Nanobody replacements against a CBS domain-containing protein

The nanobody (VHH) covered a mostly helical surface of a CBS domain-containing protein from Planctomycetota, where isoleucine and leucine side chains lay beside polar and charged ones. All structures and outcomes here were computed, and none was confirmed by experiment.

Target sequence: MYETKAIMSRDVVHVHPETPIGQVLELLIENDITGVPVVESDGELVGIVTEKDMIGLLVGQETPSGTARDYMTEEVLSFDENDDIIAVCECLTKNHLRRVPILSDGRLVGIISRRDLIKYIMEPIDR

Starting nanobody sequence: EVQLVESGGGLVQAGGSLRLSCVASGIDKMSLIMAWYRQPPGNERDWVATILDGSTIYADSVKGRFTVSRDNAKNTLYLQMNSLEPEDTATYYCWDVLYDIWGQGTLVTVSS

Predicted complex (target, then binder):
């Protein structure tokens, strides 16, 4: 049986609550991602900034000001690194998500994308 | 070009059954991660079921009534729908999760 930690990607693009919102936008564009996790200095996941959250910045305003904390959503779908990968698959497909953050004791340690699920399939896991 | 085509929809009385098919073309095999969604009239698409290789996962509203299966030789995904209720009325879509490709949908209408 594969735990989520065996499948997840560990090189996770993230920002901090104090990260200027313009820099957050650059990261979304540069990495071609639709959302970026927001973590405290100790690694605790505290939110996510999505393209949806950024729409207001695109509506005729001057250079955006503020930080990730000002724009983030604290309701983040995430899983623990020891959770069953099937639950992650359900979440990704049920909610039509590209990726979900993976945590260890509330701290961001990885991310699972749809493509990461192939690792589970390629090495048949059975009881 | 990869394409998904759903079929098997139609009009059925409450309590009845239908089997939907989703045929993939333009690839040797559909991906091992496939899903069914449905869009009730005037509503958003709702998740119905996911198949991850041999593992199947269902929305609570369809558990015990719907079954997903696949036939790799025919490159076809199936949705067997039993004990249909009027609230199952929707356009049903298959989704190839890895290629991020949707079919055009097949309409299921369940009359009371």
């Amino acid at each position: 049986m594969y735990e989520t930690k065996a499948i997840m990607s560990r090189d996770v693009v993230h920002v901090h609550p104090e990260t200027p919102i313009g820099q957050v936008l650059e990261l979304l564009i540069e990495n071609d991602i639709t959302g970026v996790p927001v973590v405290e200095s100790d690694g605790e996941l505290v939110g996510i900034v999505t393209e949806k959250d950024m729409i207001g910045l695109l509506v005729g305003q001057e250079t955006p000001s503020g930080t990730a904390r000002d724009y983030m959503t604290e309701e983040v779908l995430s899983f623990d690194e020891n959770d069953d990968i099937i639950a992650v698959c359900e979440c990704l497909t049920k909610n039509h998500l590209r990726r979900v953050p993976i945590l260890s004791d509330g701290r961001l340690v990885g991310i699972i994308s749809r493509r990461d699920l192939i690792k589970y399939i390629m090495e048949p896991i059975d009881r | 070009e990869v394409q998904l085509v759903e079929s098997g929809g139609g009009l059925v009385q409450a309590g009845g059954s239908l089997r939907l098919s989703c045929v993939a073309s333009g690839i040797d095999k559909m991906s091992l991660i496939m899903a069914w969604y449905r869009q009730p009239p005037g509503n958003e698409r709702d998740w119905v079921a996911t198949i991850l290789d041999g593992s199947t996962i269902y929305a609570d509203s369809v558990k015990g009534r719907f079954t997903v299966s696949r036939d790799n030789a025919k490159n076809t995904l199936y949705l067997q729908m039993n004990s249909l209720e009027p609230e199952d009325t929707a356009t049903y879509y298959c989704w190839d999760v890895l290629y991020d490709i949707w079919g055009q949908g097949t309409l299921v209408t369940v009359s009371s």

Residues were numbered sequentially along each chain, without an antibody numbering scheme. Each round made a single replacement in the running best, which at first was the starting design.

Round 1 made T50M in CDR2, where the binder's Thr50 had touched the target's Thr93 and formed a hydrogen bond to it. In the T50M variant, binding was predicted to be weaker than in the running best. No reliable pose emerged. Methionine lacks threonine's hydroxyl and is longer, so it may have lost the hydrogen bond and crowded the site as well.

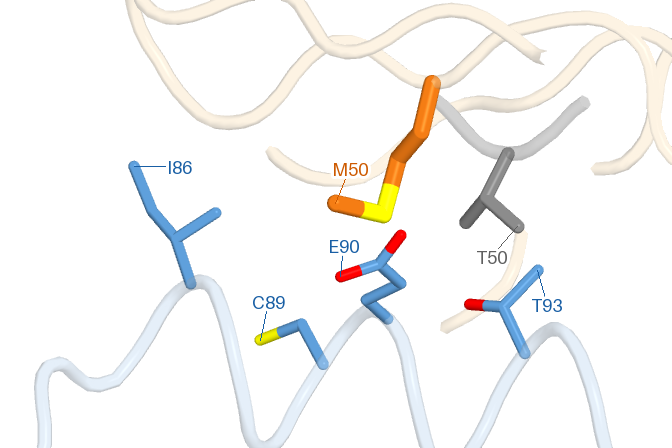
T50M with target Ile86, Cys89, Glu90 and Thr93, showing the old side chain in gray, the new one in orange and the target's residues in blue. Each close-up shows one of several predicted models, with close polar atoms joined by dashes; the text follows the consensus of the predictions, so the two can differ.

Round 2 tried L32V in CDR1, where Leu32 had rested against the target's Ile121. The mutant's predicted binding was diminished. Its placement was uncertain, so contacts offered no explanation. Valine is still hydrophobic, but it branches right beside the backbone, which may have suited this loop poorly.

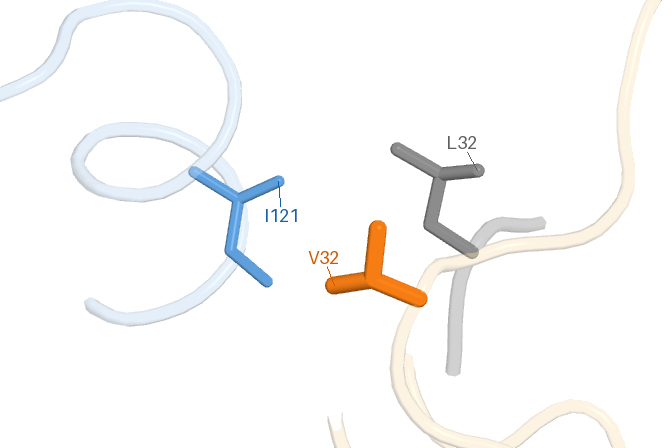
L32V beside the target's Ile121.

Round 3 introduced D100Y in CDR3, replacing an aspartate that had formed a salt bridge with the target's Arg114. Given D100Y, the model expected greatly diminished binding. It could not settle on a pose. The likely cost was the loss of the negative charge facing the arginine, perhaps compounded by a bulky ring.

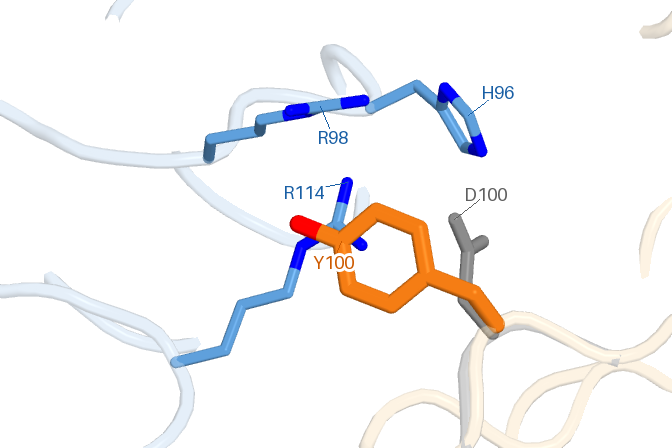
D100Y laid onto the earlier design's pose, with target His96, Arg98 and Arg114.

Round 4 made I57W in CDR2, where Ile57 had packed against the target's Ile86 and Glu90. The variant was predicted to hold the target more weakly than the running best did. Its contacts could not be assigned with confidence. Tryptophan's broad, rigid ring system may have fitted badly against this stretch of helix.

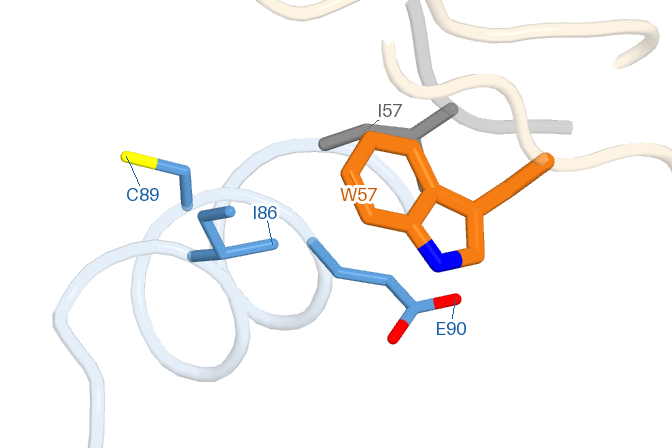
I57W with target Ile86, Cys89 and Glu90.

Round 5 returned to the binder's Leu32, the neighbor of target Ile121, with L32F. Modelled binding was diminished in this mutant, and no dependable pose was found. As both valine and phenylalanine had fallen short of leucine, hydrophobicity alone did not seem sufficient here, and shape probably mattered.

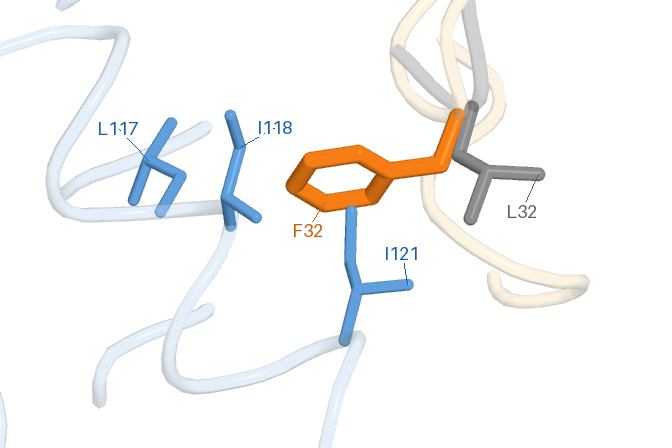
L32F laid onto the earlier design's pose, with target Leu117, Ile118 and Ile121.

Round 6 tested W95D in CDR3, where Trp95 had lain across the target's Thr93, His96 and Arg114. With W95D, the model expected poorer binding. The variant had no well-defined position on the target. An aspartate might in principle pair with Arg114, but it probably could not make up for the wide packing surface of the tryptophan.

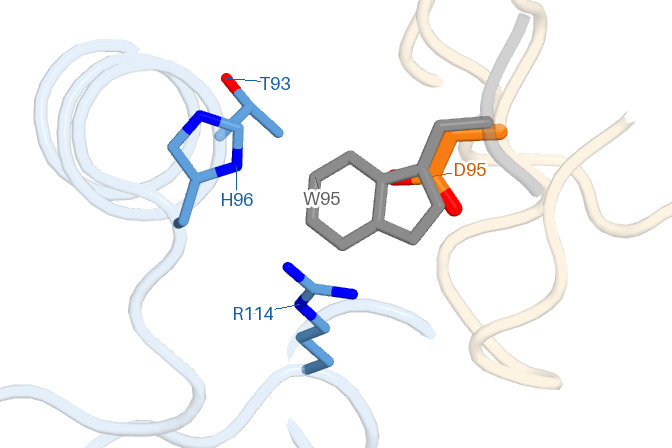
W95D with target Thr93, His96 and Arg114.

Round 7 made V97L, also in CDR3, where Val97 had touched the target's Thr93 and Arg114. In the V97L variant, the computed association was weaker than in the running best. The pose was unreliable. Leucine adds only one carbon but reaches farther and branches differently, which suggested little tolerance for a change of shape.

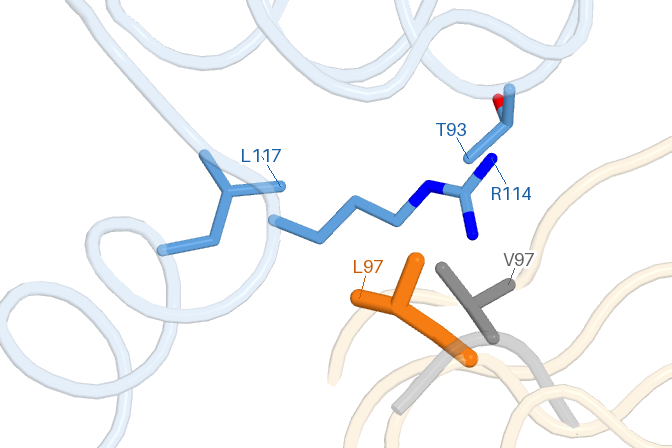
V97L laid onto the earlier design's pose, with target Thr93, Arg114 and Leu117.

Round 8 tried D100N at the binder's salt bridge to target Arg114. The mutant showed diminished binding in the prediction, with no trustworthy pose. Asparagine keeps roughly the size and shape of aspartate while dropping its charge. Together with the larger loss for tyrosine, this pointed to the charge itself as valuable, with bulk a possible further penalty.

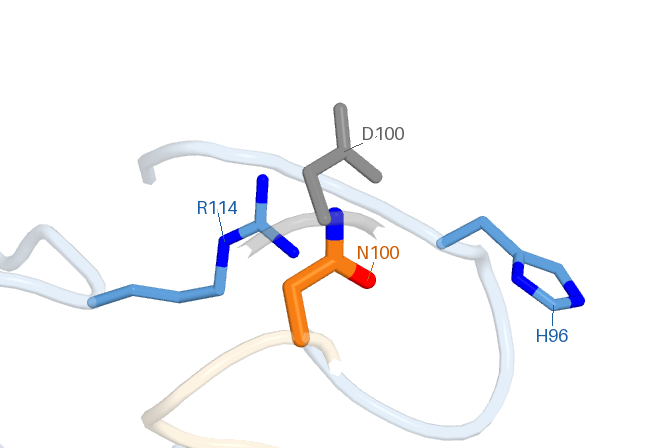
D100N with target His96 and Arg114.

Round 9 introduced I57H, replacing the isoleucine that lay on the target's Ile86 and Glu90. Given I57H, binding was expected to decline. The model did not place the variant confidently. Histidine is smaller and more polar than tryptophan, yet neither matched isoleucine, so the site seemed to prefer an aliphatic chain to a flat ring.

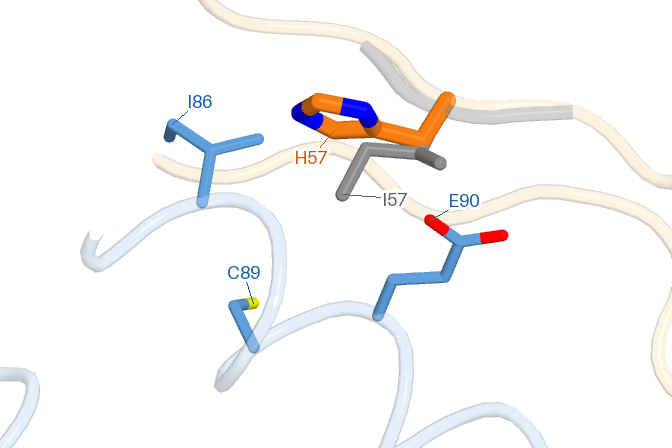
I57H laid onto the earlier design's pose, with target Ile86, Cys89 and Glu90.

Round 10 made V97Y at the valine that contacted the target's Thr93 and Arg114. This variant was predicted to bind less strongly than the running best. Its arrangement on the target remained unclear. Leucine and tyrosine are both larger than valine, so limited room was a plausible reason for both results.

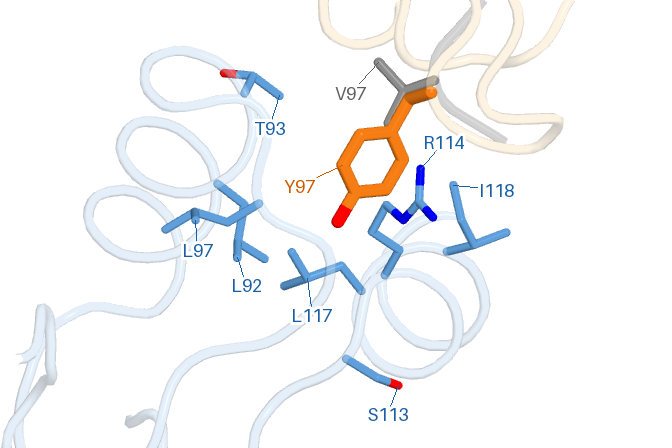
V97Y with target Leu92, Thr93, Leu97, Ser113, Arg114, Leu117 and Ile118.

Round 11 tested L32A, again replacing the CDR1 leucine that packed against target Ile121. The mutant's predicted binding was enhanced, and it became the running best. Ala32 still touched Ile121, so the contacts alone did not explain the gain. Smaller was not always better, since valine had lost ground. A lone methyl group may have kept the contact while avoiding both the bulk of leucine or phenylalanine and the branching of valine near the backbone.

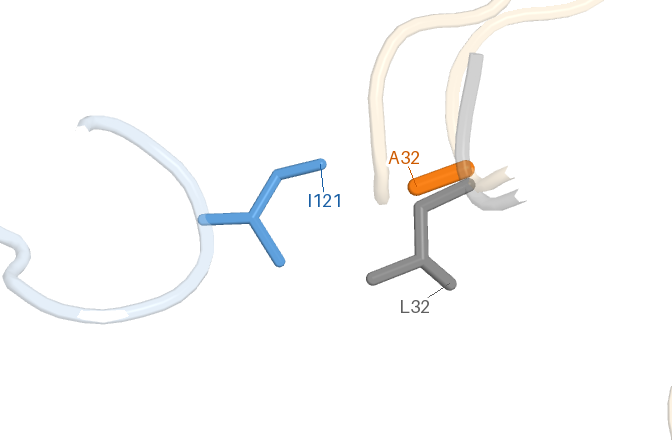
L32A beside the target's Ile121.

Round 12 made I57M on the design carrying L32A, at the isoleucine that touched the target's Ile86 and Glu90. Given I57M, the model expected improved binding, and the replacement was carried forward. Met57 kept both contacts and also reached the target's Cys89. Its flexible, unbranched, nonpolar chain could probably follow the helix surface in a way that isoleucine and the two rings could not.

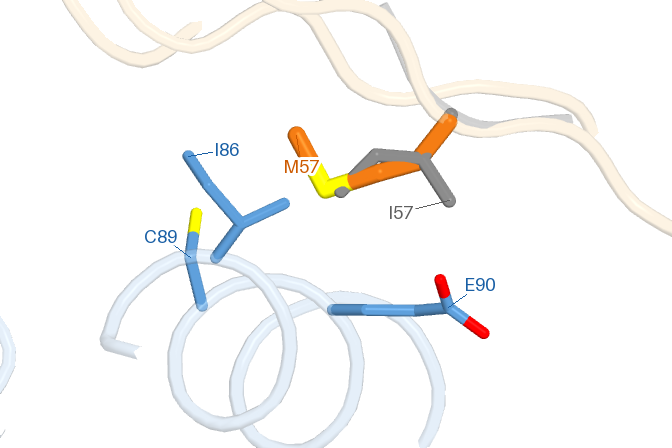
I57M with target Ile86, Cys89 and Glu90.

Round 13 introduced D53G in CDR2, where Asp53 had sat against the target's Ile121. In the D53G variant, predicted binding was stronger than in the running best, so it was kept along with L32A and I57M. Gly53 made only glancing contact with Ile121. The gain may have come from removing a charge from beside a hydrophobic side chain, or from the backbone freedom that glycine gives a loop.

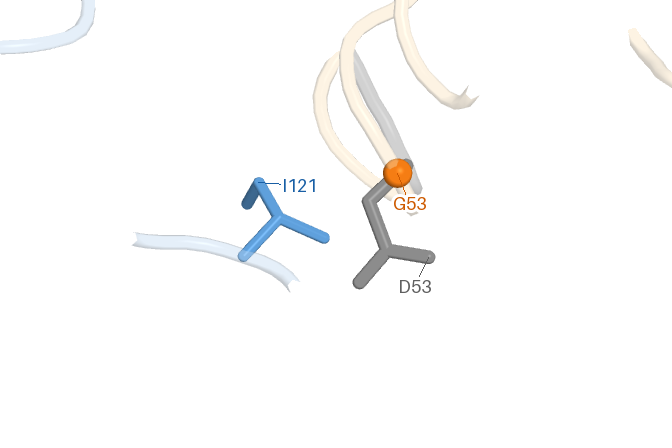
D53G beside the target's Ile121.

Round 14 tried I33M in CDR1, where Ile33 in the running best packed against the target's Leu117 and Ile118. The mutant's computed binding was diminished, and Ile33 stayed. Met33 kept Leu117, lost Ile118 and picked up Cys89, Thr93 and Arg114 on the target. Touching more residues was therefore no guarantee of a better design. Compact hydrophobic packing may have been worth more than a longer reach into partly polar surroundings.

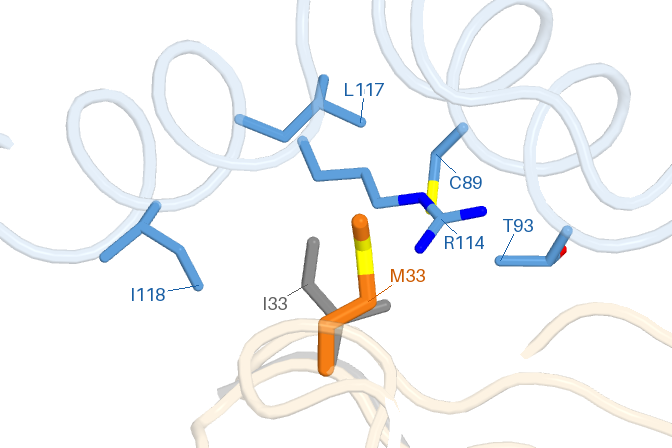
I33M with target Cys89, Thr93, Arg114, Leu117 and Ile118.

Round 15 made M57Q, replacing the methionine that lay along the target's Ile86, Cys89 and Glu90. With M57Q, the model expected far poorer binding, and methionine was retained. No credible pose was obtained. Glutamine has similar length and flexibility but ends in a polar amide, which suggested that methionine's nonpolar character mattered as well as its shape. That reading also fitted the earlier loss with histidine.

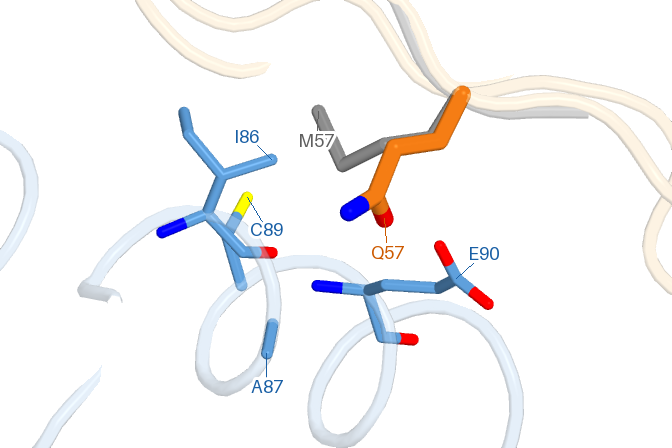
M57Q laid onto the earlier design's pose, with target Ile86, Ala87, Cys89 and Glu90.

Round 16 tested L52D in CDR2, where Leu52 packed against the target's Cys89 and Ile121. In the L52D variant, binding was predicted to be much weaker than in the running best, which was left unchanged. The model could not position this variant reliably. Aspartate probably gave up hydrophobic packing and brought a charge to a nonpolar patch, where it would have to shed water without gaining a partner.

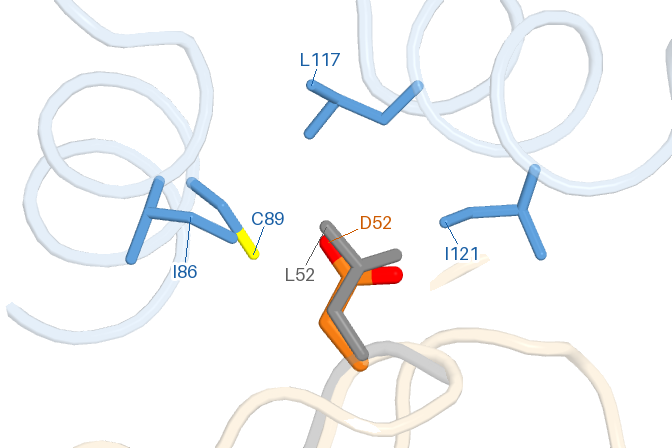
L52D laid onto the earlier design's pose, with target Ile86, Cys89, Leu117 and Ile121.

The best design overall came from round 13 and carried L32A, D53G and I57M. Its predicted binding was far better than that of the starting design, although the modelled interface was only moderately certain.

Final nanobody sequence: EVQLVESGGGLVQAGGSLRLSCVASGIDKMSAIMAWYRQPPGNERDWVATILGGSTMYADSVKGRFTVSRDNAKNTLYLQMNSLEPEDTATYYCWDVLYDIWGQGTLVTVSS

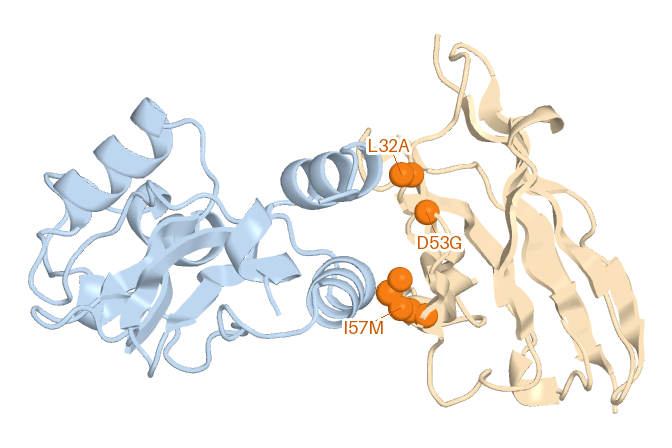
The whole final complex, with the target in pale blue, the binder in pale orange and the side chains that differ from the start as orange spheres.

Across the target's Ile86, Cys89, Leu117, Ile118 and Ile121, the predictions favored nonpolar side chains of the appropriate shape. On the binder, these were a flexible methionine at 57, leucine at 52 and isoleucine at 33, with very small residues at 32 and 53 beside target Ile121. Around the target's Thr93, His96 and Arg114, they favored the binder's hydrogen-bonding Thr50, broad Trp95, compact Val97 and negatively charged Asp100.

Other binder residues contributed contacts but were never varied, so their preferences remained unknown. In the framework, Tyr37 hydrogen-bonded to the backbone of target Thr93 and Lys94, Trp47 lay against Glu90 and Lys94, and Trp102 met His96. In the loops, Ser55 touched target Ile86, and Leu98 touched Arg115 and Ile118.

For the binder, the predictions argued against aspartate at 52, 53 or 95, rings or a polar amide at 57, valine or phenylalanine at 32, methionine at 33 or 50, larger side chains at 97, and the loss of the negative charge at 100 that paired with the target's Arg114.